Interface edits in an antibody Fv against a bacterial four helix bundle protein

The target is a bacterial four helix bundle protein, whose residues carry no prefix: MGIECFEQLDVWQESHQLVLLVYRDTGALPMDEKLGLVSQMRRSAVSVPANIAEGFKRRGTADKIRFYNIAQASLEELRYYFILCRDLEYGIAYDSSVEKAERVGKMLNALIKSIERSL

The starting Fv, with heavy (H:) and light (L:) chains each numbered sequentially: VH: QVQLVESGGGVVRPGRSLRLSCAASGFTLSDYLMNWVRQAPGKGLEWVAYINDDGDKKYYRDSVKGRFTISRDDSKNTLYLQMNSLRTEDTAVYYCARADLVEFESSLFGWIIDVWGLGTTVTVSS VL: DIVMTQSPLSLSVTPGEPASISCRSSQSLVDDDGLNFLDWYLQKPGHSPQLLIYLASNRVSGVPDRFSGSGSGTEYTLKISRVEAEDVGVYYCMQNEQNPKTFGQGTKLEIK

Computed backbone of the complex, before any changes:
Amino acid sequence: MGIECFEQLDVWQESHQLVLLVYRDTGALPMDEKLGLVSQMRRSAVSVPANIAEGFKRRGTADKIRFYNIAQASLEELRYYFILCRDLEYGIAYDSSVEKAERVGKMLNALIKSIERSL
Amino acid sequence: QVQLVESGGGVVRPGRSLRLSCAASGFTLSDYLMNWVRQAPGKGLEWVAYINDDGDKKYYRDSVKGRFTISRDDSKNTLYLQMNSLRTEDTAVYYCARADLVEFESSLFGWIIDVWGLGTTVTVSS
Amino acid sequence: DIVMTQSPLSLSVTPGEPASISCRSSQSLVDDDGLNFLDWYLQKPGHSPQLLIYLASNRVSGVPDRFSGSGSGTEYTLKISRVEAEDVGVYYCMQNEQNPKTFGQGTKLEIK
């Protein structure tokens, strides 16, 4: 009855693809950003599916929502980095990155709302 | 293996009180929303109350609000229904029922009542 | 309160023949995400209720595939493609869209 592992979640799958996009795009950033913006972007991107996976495993409703909220915050941080990369003219795929981040955000909102609806 | 067993029913006069217990086995009560549902003799099902997994949200049907109190003791894996100021229309079999969070297509969750107890009979008569 | 109205209230079916039970709600049971908050239960004679179908169309594990649910909004249907003797009992729909949770009146299924 239902999904048994986090890999089956559509929101996890979409957020994982976002991570792969961030790793590809940050590979082309200037070398002086390797320990700066590259590191920060990759950390916030990975945090999204990681917290979704952890929230999936939590049994308590409040705990699940807490981890999904952390994923939301990491996604917003990442969206800032996309804006920064655009304004610094670092040549990332800005439009497609923002579009995918927005899809993940909508899915994450729907997931949280579905848990809260019967509370 | 998963089981809910109610107790504490009986025959009482109007205005009196009863406390129902529901013992859970085969699962951890604190992981679930819990409900009481009743069925008057020869009648259909009627939802009475629920309590969320943290115990901080409780909801009652209007006809029992102020008279009935749902509670849980997770250390004893037990759900309770305190029924005060009983009326003849409260006569029913009372079931406790577990609600589980189920994920389905499109990665959305829904709460469903998946496990029902055996029932305990409350009769309120003059 | 959302009023749930079932029809028919009683149904007598020859074994092997189909059966259909309707459930109508006084308000839409569909949320913004398209979920239909309607569940179906069977109460066999002398037993507690058991869940058959959740969220209008999802069959519980172990429920035979001759049971199917459909519908949206305010109209929902439970179908049994070939009725068997073990299907005897009272069928209830329940809405879980809002509190208080409410059931239909029940449909008694009997074998001819």
């Amino acid at each position: 009855m239902g999904i048994e592992c986090f890999e089956q979640l559509d929101v996890w799958q979409e957020s994982h693809q976002l991570v792969l996009l961030v790793y590809r795009d940050t590979g082309a950033l200037p070398m002086d950003e390797k320990l700066g913006l590259v590191s920060q972007m990759r950390r916030s991107a990975v945090s999204v599916p990681a917290n979704i996976a952890e929230g999936f495993k939590r049994r308590g409703t409040a705990d699940k929502i807490r981890f999904y909220n952390i994923a939301q915050a990491s996604l917003e941080e990442l969206r800032y980095y996309f804006i920064l990369c655009r304004d610094l003219e670092y040549g990332i795929a800005y439009d497609s990155s923002v579009e995918k981040a927005e899809r993940v955000g909508k899915m994450l909102n729907a997931l949280i709302k579905s848990i809260e609806r019967s509370l | 293996q998963v089981q809910l067993v109610e107790s504490g029913g009986g025959v009482v006069r109007p205005g009196r009180s009863l406390r129902l217990s529901c013992a859970a086995s085969g699962f951890t009560l604190s992981d679930y929303l819990m409900n009481w549902v009743r069925q008057a003799p020869g009648k259909g099902l009627e939802w009475v109350a629920y309590i969320n997994d943290d115990g901080d949200k409780k909801y009652y049907r209007d006809s029992v609000k102020g008279r009935f109190t749902i509670s849980r003791d997770d250390s004893k894996n037990t759900l309770y229904l305190q029924m005060n100021s009983l009326r003849t229309e409260d006569t029913a079999v009372y079931y406790c029922a577990r609600a589980d969070l189920v994920e389905f297509e499109s990665s959305l969750f829904g709460w469903i009542i998946d496990v029902w107890g055996l029932g305990t009979t409350v009769t309120v008569s003059s | 309160d959302i009023v749930m109205t079932q029809s028919p209230l009683s149904l007598s079916v020859t074994p092997g023949e189909p059966a259909s039970i309707s459930c109508r709600s006084s308000q839409s049971l569909v949320d913004d995400d398209g979920l239909n908050f309607l569940d179906w239960y069977l109460q066999k004679p002398g037993h507690s209720p058991q869940l058959l179908i959740y969220l209008a169309s999802n069959r519980v594990s172990g429920v035979p595939d001759r049971f199917s649910g459909s519908g949206s909004g305010t109209e929902y249907t439970l179908k049994i493609s070939r009725v068997e003797a073990e299907d005897v009992g009272v069928y209830y729909c329940m809405q879980n869209e809002q509190n208080p949770k409410t059931f239909g009146q029940g449909t008694k299924l009997e074998i001819k």

All structures and outcomes here are computed predictions, and no binding has been measured.

1. Changing E to P at position H:103 and E to D at position H:105, both in CDR-H3, is predicted to be a large improvement. H:E103 lies against I3 and L9, whereas the proline meets I3 and F56, a nonpolar pair that plausibly suits its ring. H:D105 brushes I3 and L9, where the glutamate has no stable contact, and H:S106 gains a hydrogen bond to D10. This candidate becomes the reference, on which further edits are made.

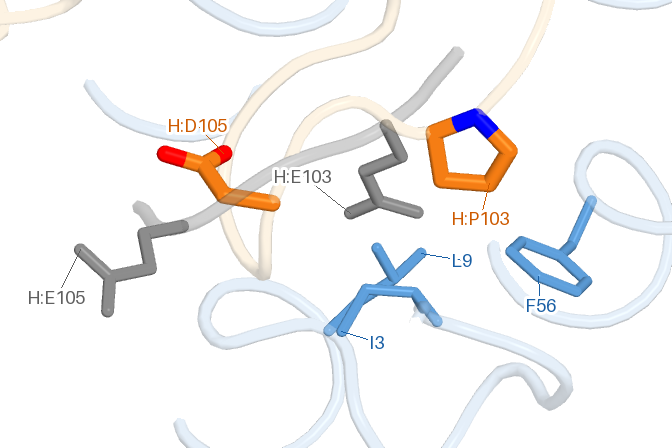
E to P at H:103 and E to D at H:105, with old side chains gray, new ones orange, and target I3, L9 and F56 blue. Each close-up shows one of several predicted models, with close polar atoms joined by dashes; the text goes by what most predictions agree on, which may be fewer bonds.

2. With D to I at position H:105 and K to T at position L:101, predicted binding is looser than in the reference. The isoleucine only grazes I3, and the CDR-L3 threonine gives up the lysine's faint contact with S118. H:S107 also loses its hydrogen bond to D10 and H:F109 leaves K64, suggesting a less well seated CDR-H3. Neither edit is kept.

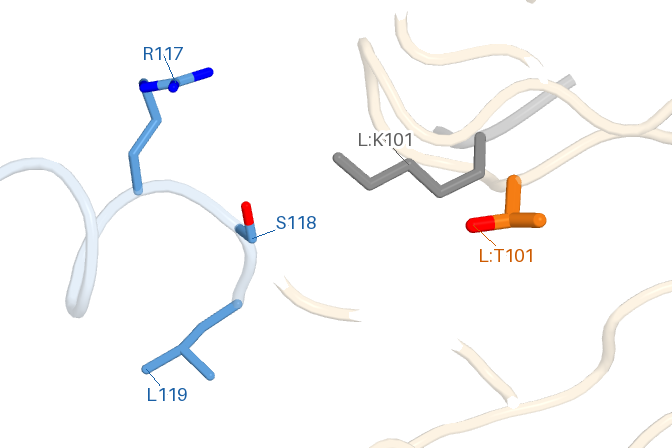
K to T at L:101, with target R117, S118 and L119.

3. The candidate bearing F to V at position H:109 and N to Y at position L:96 is modelled to engage less tightly than the reference, which stands. Valine keeps the backbone hydrogen bond to S114 and the packing against L111 and I115, but cannot match the ring's reach to F56 and K64. The tyrosine loses a backbone-mediated hydrogen bond with R117, so either edit could be responsible.

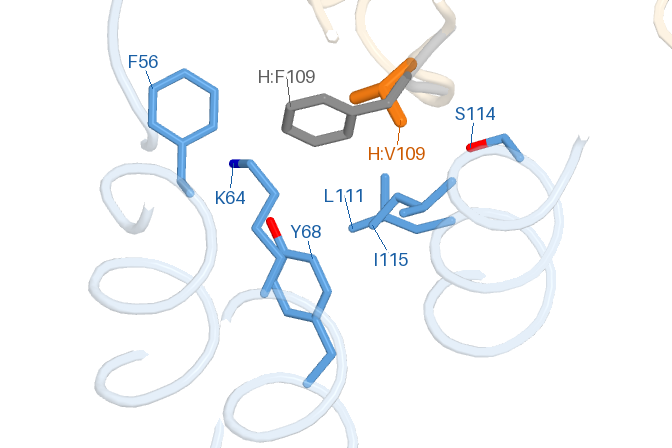
F to V at H:109, with target F56, K64, Y68, L111, S114 and I115.

4. According to the prediction, D to L at position H:105 makes the binder worse at holding the target. Light contact with I3 and L9 becomes light contact with I3 and D10, and H:F109 again leaves K64. A hydrophobic side chain probably finds too little burial at this peripheral position, and the aspartate stays.

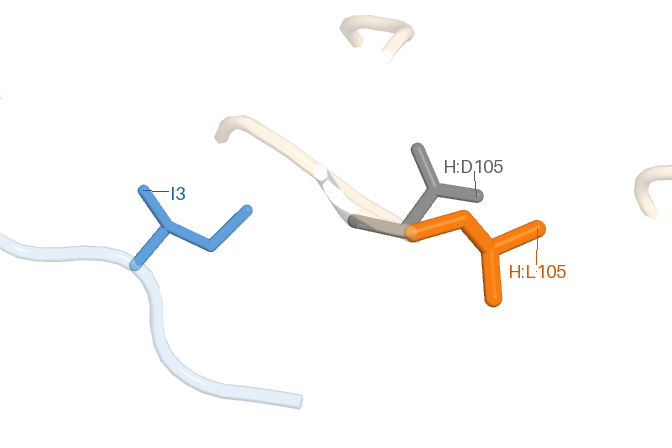
D to L at H:105, beside target I3.

5. It would seem that D to N at position H:53, with S to I at position H:106, leaves predicted affinity far lower. In the reference, H:D53 in CDR-H2 hydrogen-bonds to the backbone and side chain of T61, and H:S106 does likewise with D10. The candidate cannot be placed reliably on the target and is dropped. Removing the charge or the hydroxyl may undo these polar anchors.

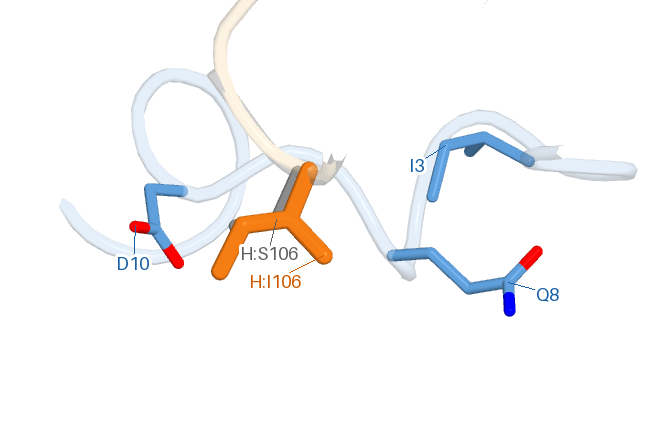
S to I at H:106, with target I3, Q8 and D10.

6. Changing N to E at position L:96 and K to V at position L:101 is predicted to be a wash. The hydrogen bond from L:N96 to R117 and the glancing contact of L:K101 with S118 disappear, while L:D31 gains a salt bridge to R117 that may compensate. The reference is unchanged.

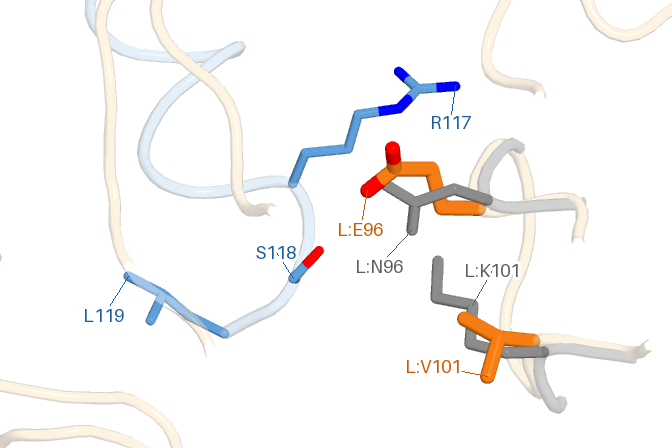
K to V at L:101 and N to E at L:96, with target R117, S118 and L119.

7. With D to Y at position H:31 and L to F at position H:108, predicted binding is tighter than in the reference. The partners stay the same: R59 for H:31 in CDR-H1, and A110 and S114 for H:108. Aromatic rings may cover the arginine and the helix surface more fully, although their contributions cannot be separated. H:P103 also gains a main-chain hydrogen bond with I3, and L:D32 a salt bridge with K113. Both edits enter the reference.

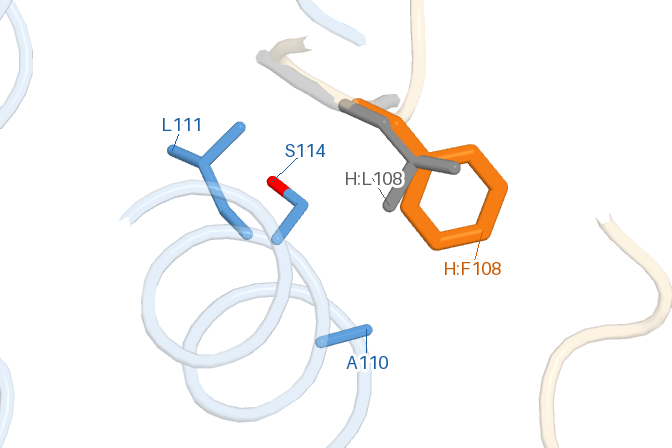
L to F at H:108, with target A110, L111 and S114.

8. The candidate bearing K to I at position H:58 and P to E at position H:103 is modelled to engage far less tightly than the reference. Neither residue at H:58 makes lasting contact with the target. The glutamate preserves the proline's contacts with I3 and F56, but H:F109 parts from F56, hinting at a disturbed nonpolar cluster. Both edits are discarded.

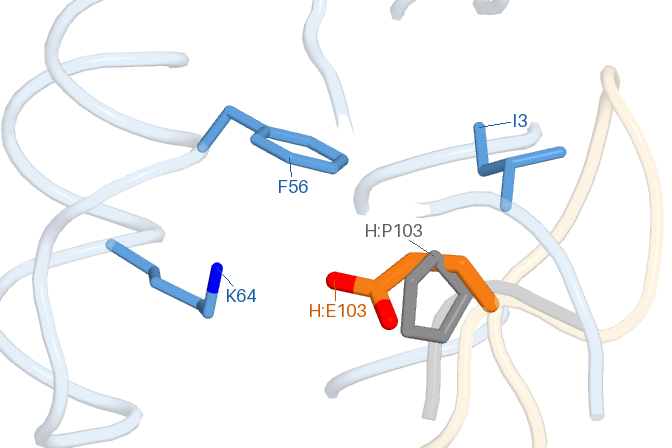
P to E at H:103, with target I3, F56 and K64.

9. According to the prediction, Y to N at position H:50 makes the binder about as good at holding the target as the reference. The tyrosine's hydrogen bond to the S118 backbone goes, and the asparagine finds no partner. That bond appears dispensable, or is offset by new packing of H:Y59 against L119. The edit is not retained.

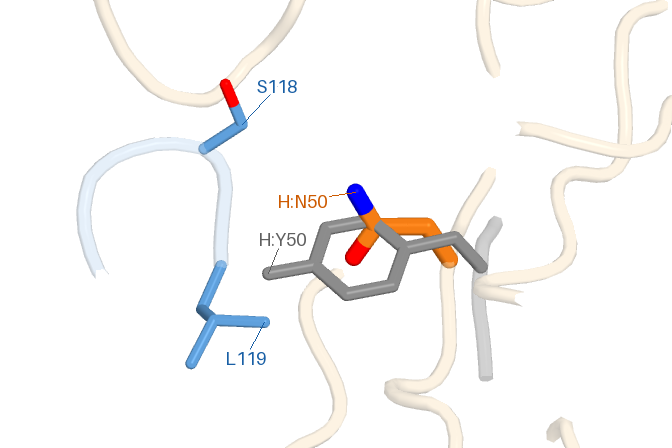
Y to N at H:50, with target S118 and L119.

10. It would seem that F to Q at position H:109 leaves computed affinity far lower. Glutamine still reaches L111 and I115 and keeps the backbone hydrogen bond to S114, but loses F56 and Y68. This single edit suggests that packing among the target's aromatic rings matters greatly, and that a flexible amide is a poor substitute. The phenylalanine stays.

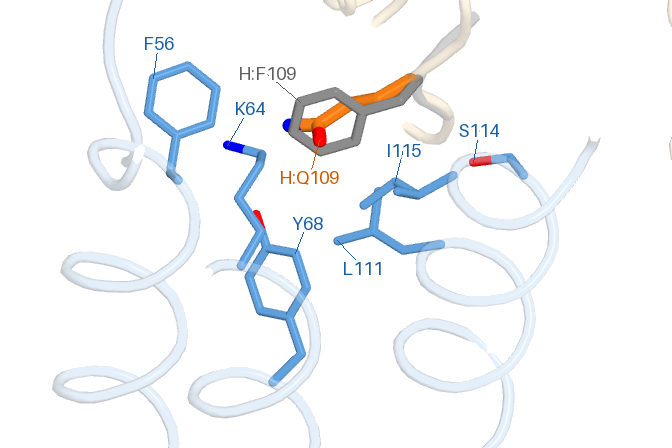
F to Q at H:109, with target F56, K64, Y68, L111, S114 and I115.

11. Changing N to D at position L:96 is predicted to be an improvement. In the current reference the asparagine merely skims S118, whereas the aspartate makes a backbone-mediated hydrogen bond with R117. A short acidic residue may sit well near this arginine. Charge alone may not suffice, since glutamate brings no gain in candidate 6, albeit alongside another edit. The reference now includes L:D96.

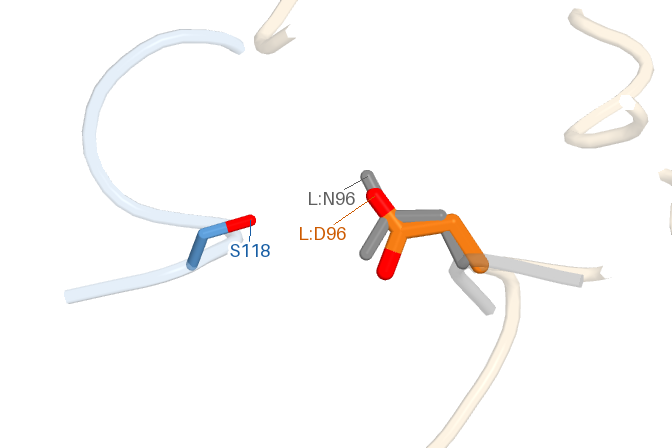
N to D at L:96, beside target S118.

12. With Y to D at position H:31 and W to G at position H:111, predicted binding is far looser, and no dependable binding orientation emerges. In the reference, which stands, H:Y31 rests on R59, while H:W111 lies against T61 and S118 and hydrogen-bonds to the I115 backbone. Earlier designs dock with H:D31, so losing the indole is the likelier cause, though it is not isolated.

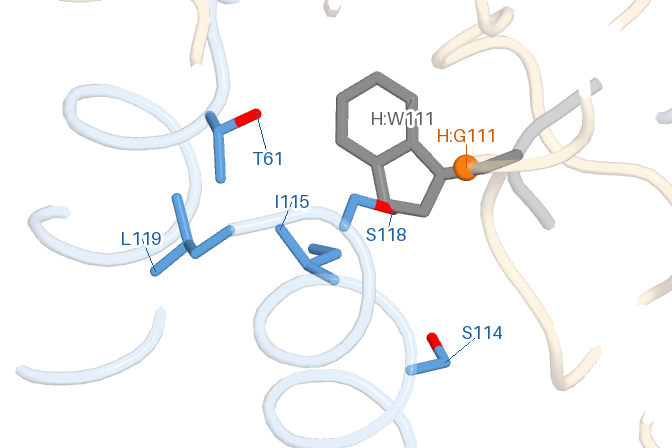
W to G at H:111, with target T61, S114, I115, S118 and L119.

13. The candidate bearing only P to E at position H:103 is modelled to engage far less tightly than the reference. The main-chain bond with I3 and the packing against I3 and F56 survive, but H:F109 loses F56 and K64. This edit is thus enough to account for candidate 8. Proline, which is kept, may stiffen the loop so that H:F109 sits properly, while keeping charge off a nonpolar patch.

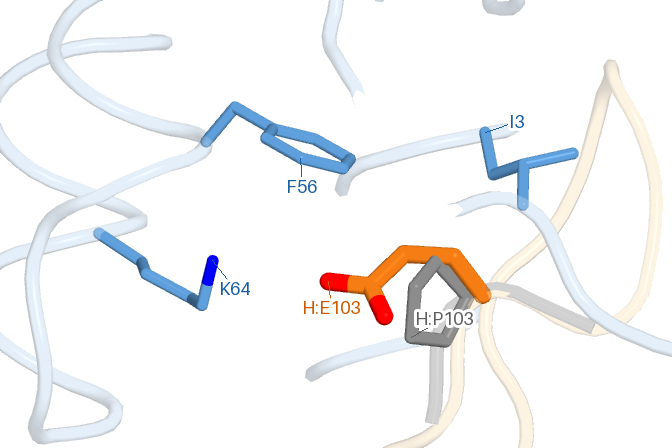
P to E at H:103, with target I3, F56 and K64.

14. According to the prediction, F to G at position H:108 with F to N at position H:109 makes the binder worse at holding the target. The Fv docks differently. Glycine loses S114 and scarcely reaches A110, while asparagine meets A110 and K113 instead of F56, K64, Y68, L111 and I115. Without the rings, the loop presumably lacks its hydrophobic anchor. Neither edit is kept.

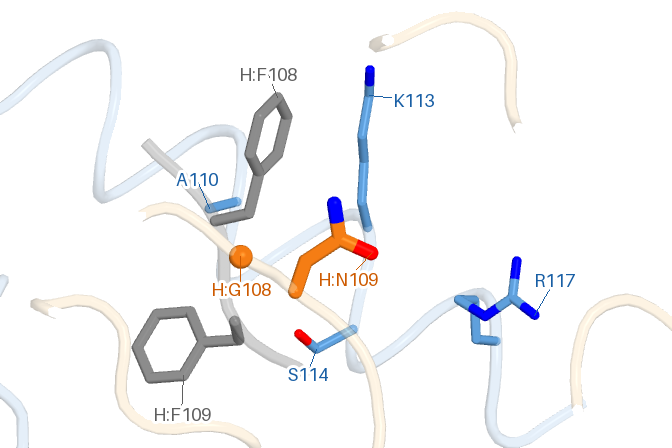
F to G at H:108 and F to N at H:109, with the old binder laid onto the new pose beside target A110, K113, S114 and R117.

The best design overall is candidate 11, which carries H:Y31, H:P103, H:D105, H:F108 and L:D96. Its interface is confidently modelled, and it is predicted to bind far better than the starting Fv.

Its sequence is: VH: QVQLVESGGGVVRPGRSLRLSCAASGFTLSYYLMNWVRQAPGKGLEWVAYINDDGDKKYYRDSVKGRFTISRDDSKNTLYLQMNSLRTEDTAVYYCARADLVPFDSSFFGWIIDVWGLGTTVTVSS VL: DIVMTQSPLSLSVTPGEPASISCRSSQSLVDDDGLNFLDWYLQKPGHSPQLLIYLASNRVSGVPDRFSGSGSGTEYTLKISRVEAEDVGVYYCMQDEQNPKTFGQGTKLEIK

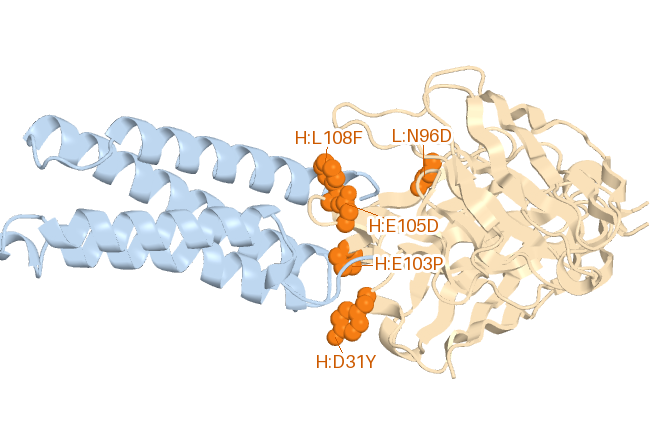
The final complex, with the target pale blue, the binder pale orange and side chains that differ from the start as orange spheres.

The predictions favor a binder anchored through CDR-H3. The clearest preferences are proline at H:103, against I3 and F56, and phenylalanine at H:109, among F56, K64, Y68, L111 and I115. Aspartate is favored at L:96, near R117, and over leucine at the peripheral H:105. Evidence from paired edits also supports aromatic rings at H:31 and H:108, tryptophan at H:111, and the hydrogen bonding of H:D53 to T61 and H:S106 to D10.

H:50 and L:101 appear more tolerant. The changes to avoid, on these predictions, are glutamate at H:103, smaller or polar residues at H:109, branched hydrophobic residues at H:105, and edits that strip away the tryptophan or the polar anchors.